Mutations of a minibinder against a Heterosigma akashiwo peptidase S59 domain-containing protein

The target is a peptidase S59 domain-containing protein from Heterosigma akashiwo, possibly a single domain of it.

Target sequence: MAAMGAAALAALPAFAVARRGVGAVRWEGGVDVRGLDLDALVAIEDRAVAVYEGVAEEEKPPRGRGLNRPALVTLEGVTPPVGVDGAKFAAKVERRTRKMGAEFVGYDVERGVWRFRTQHF

Starting binder sequence: PPPAYLATVEIIDGRPVLVIRSLDPKRPLDIIFGAAVSDELIAAAREMAARLGLALRVRRDAEGRPVFDVAPRDALRR

In silico complex, binder last:
């Protein structure tokens, strides 16, 4: 059986940007990437993602345009501090997600992987 | 020096994706496309590769699966 089938390939999102070992941002649906400088617009750092950082709100694209649209964020290396209970830390991650105004998707405490959806940046 | 990139197919979340991987430490971001069987995905990947100064080529292997290659575009022609 081939590792890559046409049906499995068709189910993948159209566009994501990632920093190896740190995280990724995946935009659902079509993205107009013409004229974008992704290294300038997207910052993926330890436990944090910023898109359009330092851009005034009125200078960002309207919601739904450019990169200012729904996206799935995956962050790696999100592990409890030494001595902190894993279940308590997981609850804190979920609460942090909601305080940011984002949709909690999941947190795998053993792998340190945190996923959430945002509607805009 | 001009940025260096590789095109690879990787398994992410159990699914194959096309990755334009940066080898330049000043440009830490990889660009990831779903490796769907569609002209629309291939066109989007070509547009992004062109923004990076690359030509994206698509061929099929013996099993009919898409294989992607990148090469620097000839800057002297453009």
């Amino acid at each position: 059986m081939a590792a890559m089938g046409a049906a499995a390939l068709a189910a993948l999102p159209a566009f994501a940007v990632a920093r190896r070992g740190v995280g990724a941002v995946r935009w659902e649906g079509g993205v107009d990437v013409r004229g974008l400088d992704l290294d300038a617009l997207v910052a993926i750092e330890d436990r944090a993602v910023a898109v359009y950082e330092g851009v005034a709100e009125e200078e960002k694209p309207p919601r739904g345009r450019g990169l200012n649209r729904p996206a799935l964020v995956t962050l790696e290396g999100v592990t409890p501090p030494v001595g902190v209970d894993g279940a308590k830390f997981a609850a804190k991650v979920e609460r942090r997600t909601r305080k940011m105004g984002a949709e909690f998707v999941g947190y795998d405490v053993e792998r340190g992987v945190w996923r959430f959806r945002t509607q805009h940046f | 020096p001009p940025p260096a990139y590789l095109a690879t197919v990787e398994i992410i979340d159990g699914r194959p994706v096309l990755v334009i991987r940066s080898l330049d430490p000043k440009r830490p971001l990889d660009i990831i496309f779903g490796a769907a069987v569609s002209d629309e995905l291939i066109a989007a990947a070509r547009e992004m590769a062109a923004r990076l100064g690359l030509a994206l080529r698509v061929r099929r292997d013996a099993e009919g699966r898409p294989v992607f290659d990148v090469a620097p575009r000839d800057a002297l022609r453009r």

All structures are computed, and every effect reported here reflects how a prediction model rates the interface, not a measurement.

The A71S mutant scores level with the parent, here the starting design. Position 71 lies in a binder loop and makes no steady target contact as either alanine or serine. The pose shifts and binder M48 loses its packing against target F15, at no apparent cost. The mutation is not kept.

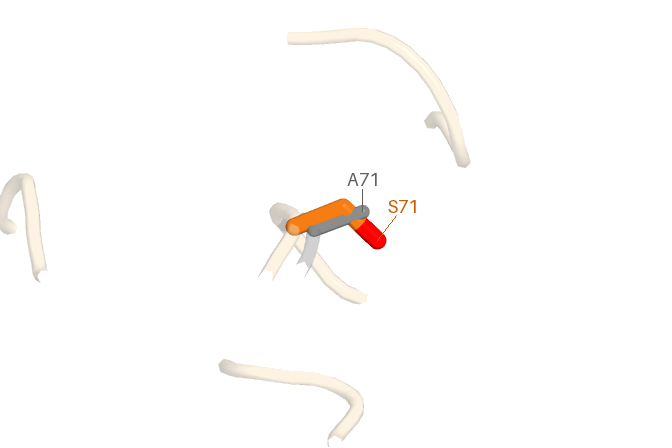
A71S with the parent overlaid on the new pose, old side chain gray and new orange; target residues, blue in these close-ups, are too distant to appear. Here and below, any dashes link polar atoms that lie close in one sampled model; only those that persist from model to model count as bonds in the text.

L41E, in the binder's first helix, ranks higher than the parent. Neither leucine nor glutamate has a steady target contact at this stage, but the pose shifts and binder L52 comes to pack against target V33 and L38. The benefit may therefore be indirect, arising from a better placement of the helix on this hydrophobic patch. This mutant becomes the parent.

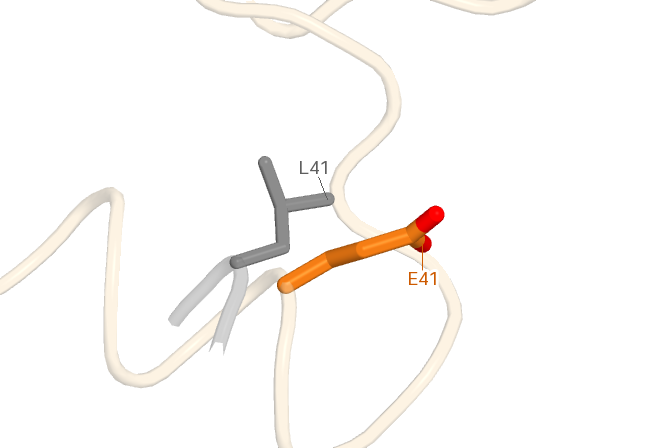
L41E with the parent overlaid on the new pose and no target residue near enough to draw.

With P28D, the design scores below the parent. The loop proline only grazes target A18, R19 and D39, whereas aspartate packs against R19 and forms a salt bridge with it. Next door, however, binder L29 loses contact with target I44. Proline restricts the backbone and may hold L29 in place, a role that the new charge pair apparently cannot make up for. P28 is retained.

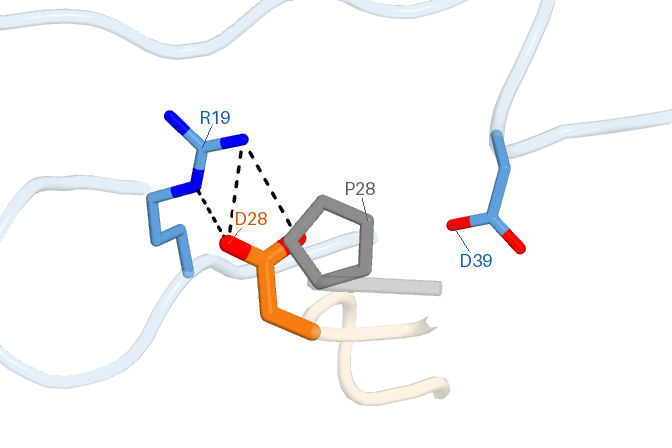
P28D beside target R19 and D39.

The double mutant R21L+F33N ranks far lower than the parent. Binder R21, on the second strand, sits near the like-charged target R20, and binder F33, on the third, packs against target F15. The mutant cannot be placed on the target with confidence. Exchanging an aromatic ring for a small polar amide could plausibly undo the packing at F15, but the two mutations cannot be judged separately. Both are dropped.

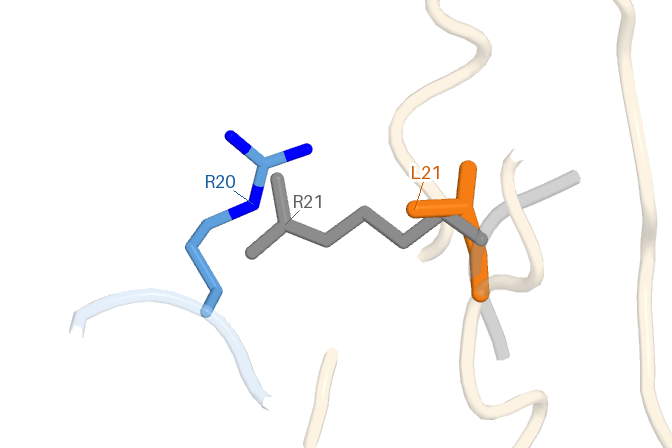
R21L near target R20, with the mutant overlaid on the parent's pose.

L52M scores below the parent. The leucine, in the first helix, rests against target V33 and L38; methionine keeps V33 but trades L38 for F15 as the pose shifts. Both side chains are hydrophobic, so the difference probably lies in shape, with branched leucine fitting this patch better than a longer, more flexible chain. Leucine stays.

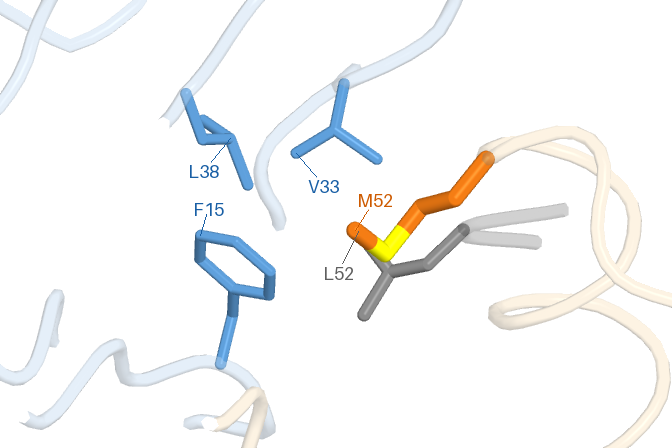
L52M with target F15, V33 and L38.

I32L leaves the ranking essentially unchanged. Both residues, on the binder's third strand, form a backbone hydrogen bond with target A16 and pack against it. Strand pairing relies on main-chain atoms, which likely explains why moving the branch point of the side chain matters so little. The parent keeps I32.

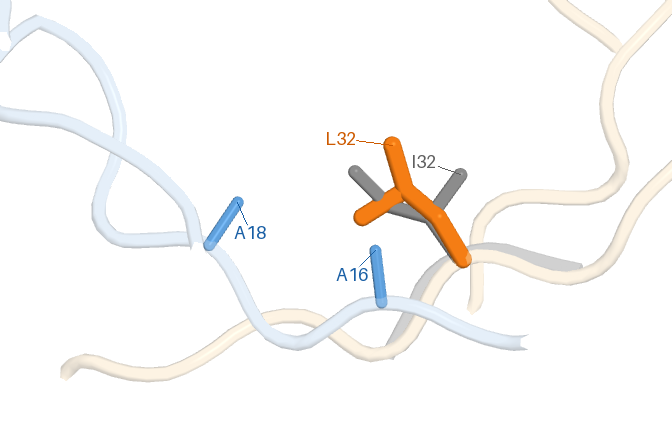
I32L alongside target A16 and A18.

R21G+R51V scores far below the parent. In the parent's first helix, R51 forms a salt bridge with target D32, packs against target V33 and R34 despite sharing the latter's charge, and makes a backbone hydrogen bond to target G35. The mutant has no reliable pose. Valine lacks the reach and charge of arginine, while glycine at 21 could loosen the second strand, so either may be responsible. Neither is carried forward.

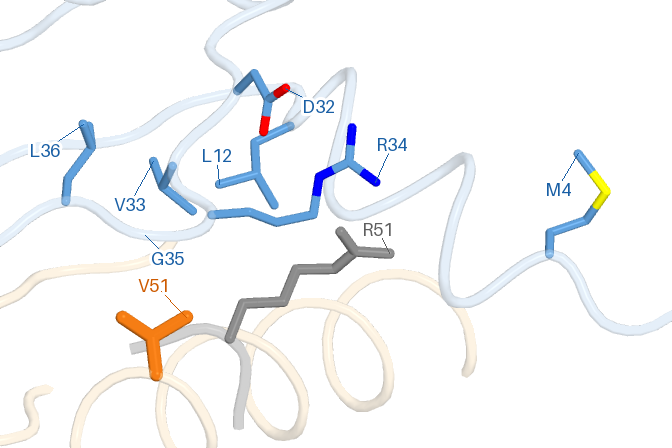
R51V with the target loop from D32 to L36, along with target M4 and L12.

The I31M mutant ranks alongside the parent. On the third strand, methionine packs against target F15 and L38 just as isoleucine does. This position seems to accept hydrophobic side chains of similar size but different shape, and with nothing gained, I31 remains.

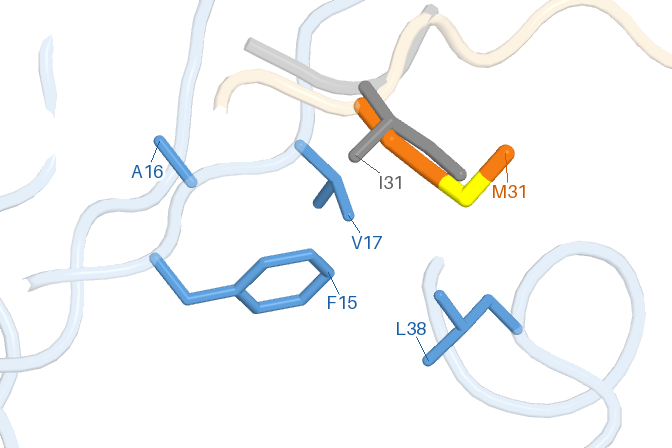
I31M among target F15, A16, V17 and L38.

F33Y ranks lower than the parent. Either ring packs against target F15, so the contacts do not explain the drop. One possibility is that the added hydroxyl is poorly accommodated in nonpolar surroundings, which would also fit the earlier result for the mutant containing F33N. Phenylalanine is retained.

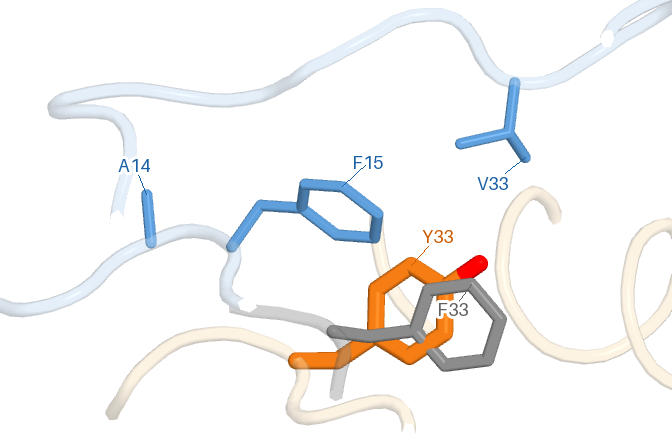
F33Y near target A14, F15 and V33, with the parent overlaid on the new pose.

On its own, L29M scores far below the parent. The leucine extends from a binder loop to pack against target V17, D39, V42 and I44, a largely hydrophobic site. With methionine, the prediction no longer settles on a dependable pose. So large an effect from a conservative exchange suggests that L29 is an anchor whose branched shape matters as much as its hydrophobicity. The mutation is discarded.

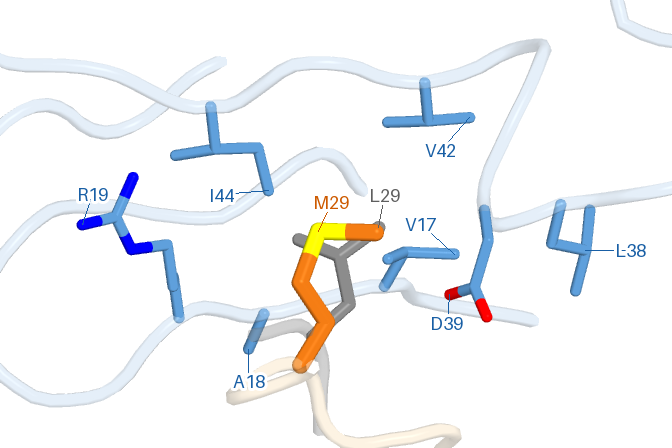
L29M at the site lined by target V17, R19, D39, V42 and I44.

M48E ranks lower than the parent. From the first helix, methionine packs against target L12, P13, F15 and V33, while glutamate merely brushes target V31 and V33. A carboxylate is costly to bury among nonpolar groups, and the loss of packing is a likely cause of the decline. M48 is kept.

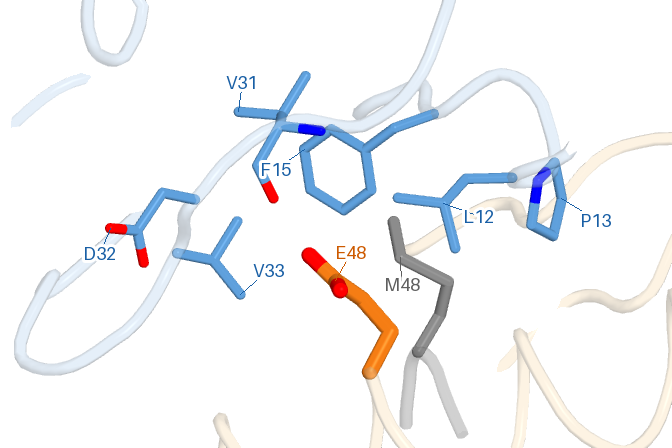
M48E with target L12, P13, F15, V31, D32 and V33.

V37S scores above the parent. This binder loop position has no steady target contact before or after the mutation, but the pose shifts. Binder F33 gains packing on target V33, binder E41 on target G30, and binder E47 on target R34. Meanwhile, binder L29, M48 and R51 lose their packing on target D39, F15 and R34, respectively. A small polar residue may let the loop and the following helix settle differently, though no single contact accounts for the gain. The parent now carries L41E+V37S.

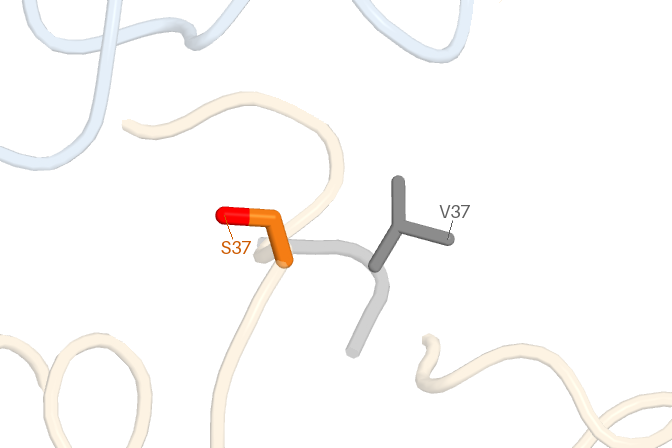
V37S with the parent overlaid on the new pose and no target residue within drawing range.

The I12E+E47W mutant ranks lower than this parent. Position 12, on the binder's first strand, has no steady target contact in either form. In the first helix, E47 packs against the oppositely charged target R34, whereas tryptophan only skims target M4 and L9. The pose shifts and binder E10 gains a salt bridge to target R20, but binder D30, F33 and M48 lose packing on target R20, V33 and L38, respectively. The bulky ring may unseat the helix, although I12E could also contribute. Neither mutation is kept.

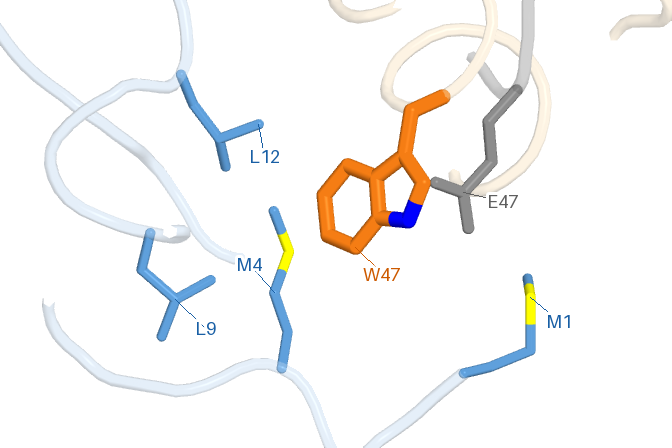
E47W with target M1, M4, L9 and L12, the parent overlaid on the new pose.

E47W+M48L also scores below the parent. Here tryptophan packs against target L12 in place of the glutamate's contact with target R34. Binder M48 rests on target V33 and L38, but leucine makes no steady contact. In the shifted pose, binder L29 regains target D39 and binder F33 again loses target V33. Both mutants containing W47 thus give up the same ring packing, yet neither isolates the tryptophan's effect. The parent is unchanged.

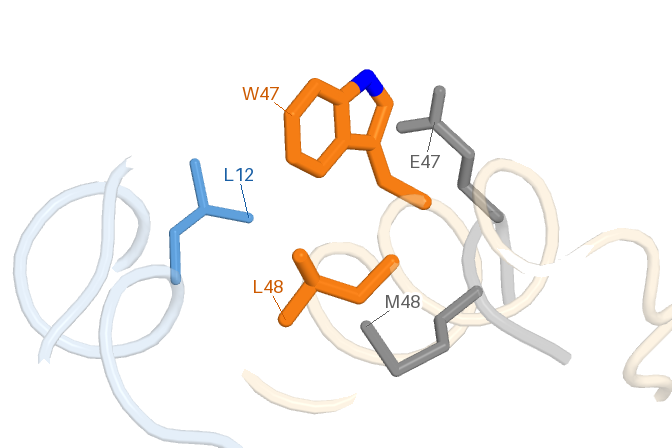
E47W+M48L near target L12, with the parent overlaid on the new pose.

A44G+V58I ranks higher than the parent. In the first helix, alanine packs against target R34, while glycine only lightly touches target V33 and R34. Position 58, on the fourth strand, has no steady target contact with either side chain. Binder R27 gains a salt bridge to target D37, and binder L29 and E40 gain packing on target D39 and D32, respectively. Binder D30 and I31 lose packing on target R20 and F15, and binder G34 loses a backbone hydrogen bond to target A14. Removing a methyl group may let the helix reseat, or isoleucine may adjust the binder's own packing; the credit cannot be divided. Both mutations join the parent.

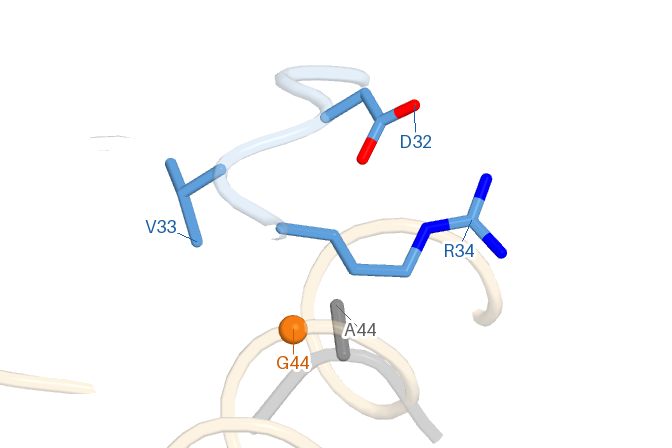
A44G facing target D32, V33 and R34.

M48L alone scores below the new parent. Methionine now makes only a glancing contact with target L38, and leucine has no steady contact at all. Binder L29 also loses its packing on target I44. Since both glutamate and leucine fare worse here, the long, flexible, nonpolar methionine may help to seat the binder in a way that its sparse direct contact does not reveal. M48 stays.

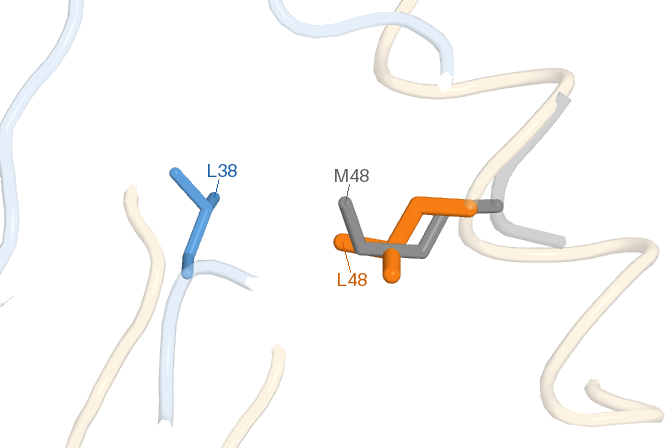
M48L near target L38.

The E41D mutant ranks lower than the parent. By this point, binder E41 packs against target F15, G29, G30 and V31 and hydrogen bonds to the backbone of G30 and V31. Aspartate keeps only the packing on G30 and the bond to V31. Binder I31 recovers its packing on target F15 and binder G34 its backbone bond to target A14, but the salt bridge from binder R27 to target D37 is lost. With the same charge and one less methylene, aspartate seems too short to engage the target loop fully. E41 is retained.

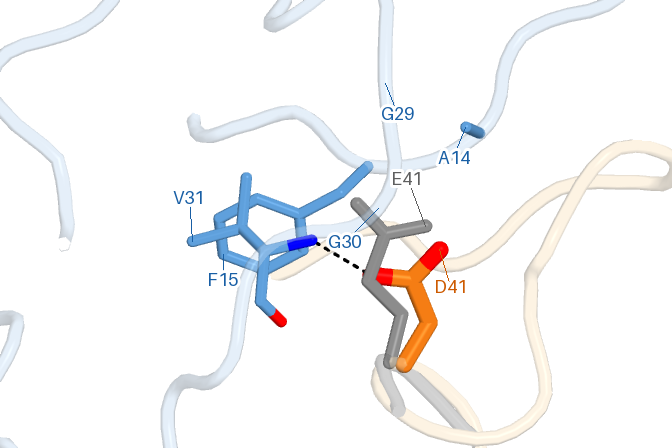
E41D with target A14, F15, G29, G30 and V31.

The best design overall is V37S+L41E+A44G+V58I. It ranks far higher than the starting design, and its interface is predicted with confidence.

Final binder sequence: PPPAYLATVEIIDGRPVLVIRSLDPKRPLDIIFGAASSDEEIAGAREMAARLGLALRIRRDAEGRPVFDVAPRDALRR

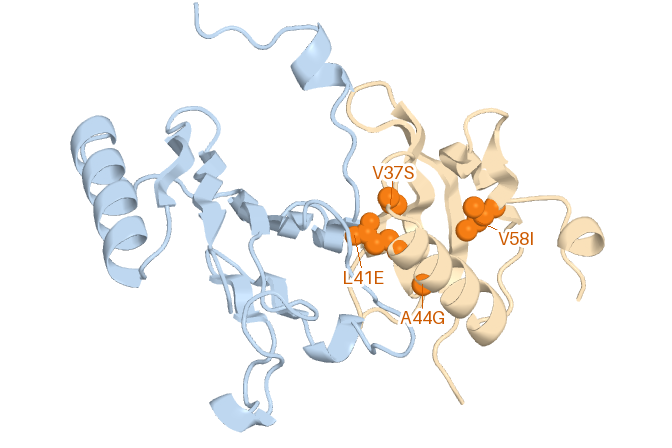
The final complex, with the target pale blue, the binder pale orange and the side chains that differ from the start shown as orange spheres.

For this target, the predictions favor a binder strand that pairs through its backbone, D30 with target A18 and I32 with target A16, supported by hydrophobic packing. Binder position 29 calls for leucine against target V17, V42 and I44, with proline before it, and position 33 for phenylalanine against target F15 and V33. There is more latitude at 31, which tolerates methionine, and at 32, which tolerates leucine. Around this core, the final model has salt bridges from binder R27 to target D37 and D39 and from binder D30 to target R20, although these positions were not mutated.

Along the binder's first helix and the loop before it, the predictions favor a glutamate at 41 long enough to reach the backbone of target G30 and V31, and serine at 37, which in the final model hydrogen bonds to the backbone of target A14. Methionine is preferred at 48 and leucine at 52. G44 and I58 are supported only as a pair, and the case for keeping R21, E47 and R51 rests only on double mutants. The predictions argue against polar groups at 33, a charge or leucine at 48, a shorter acid at 41, trading P28 for a salt bridge, and treating leucine and methionine as interchangeable, above all at position 29.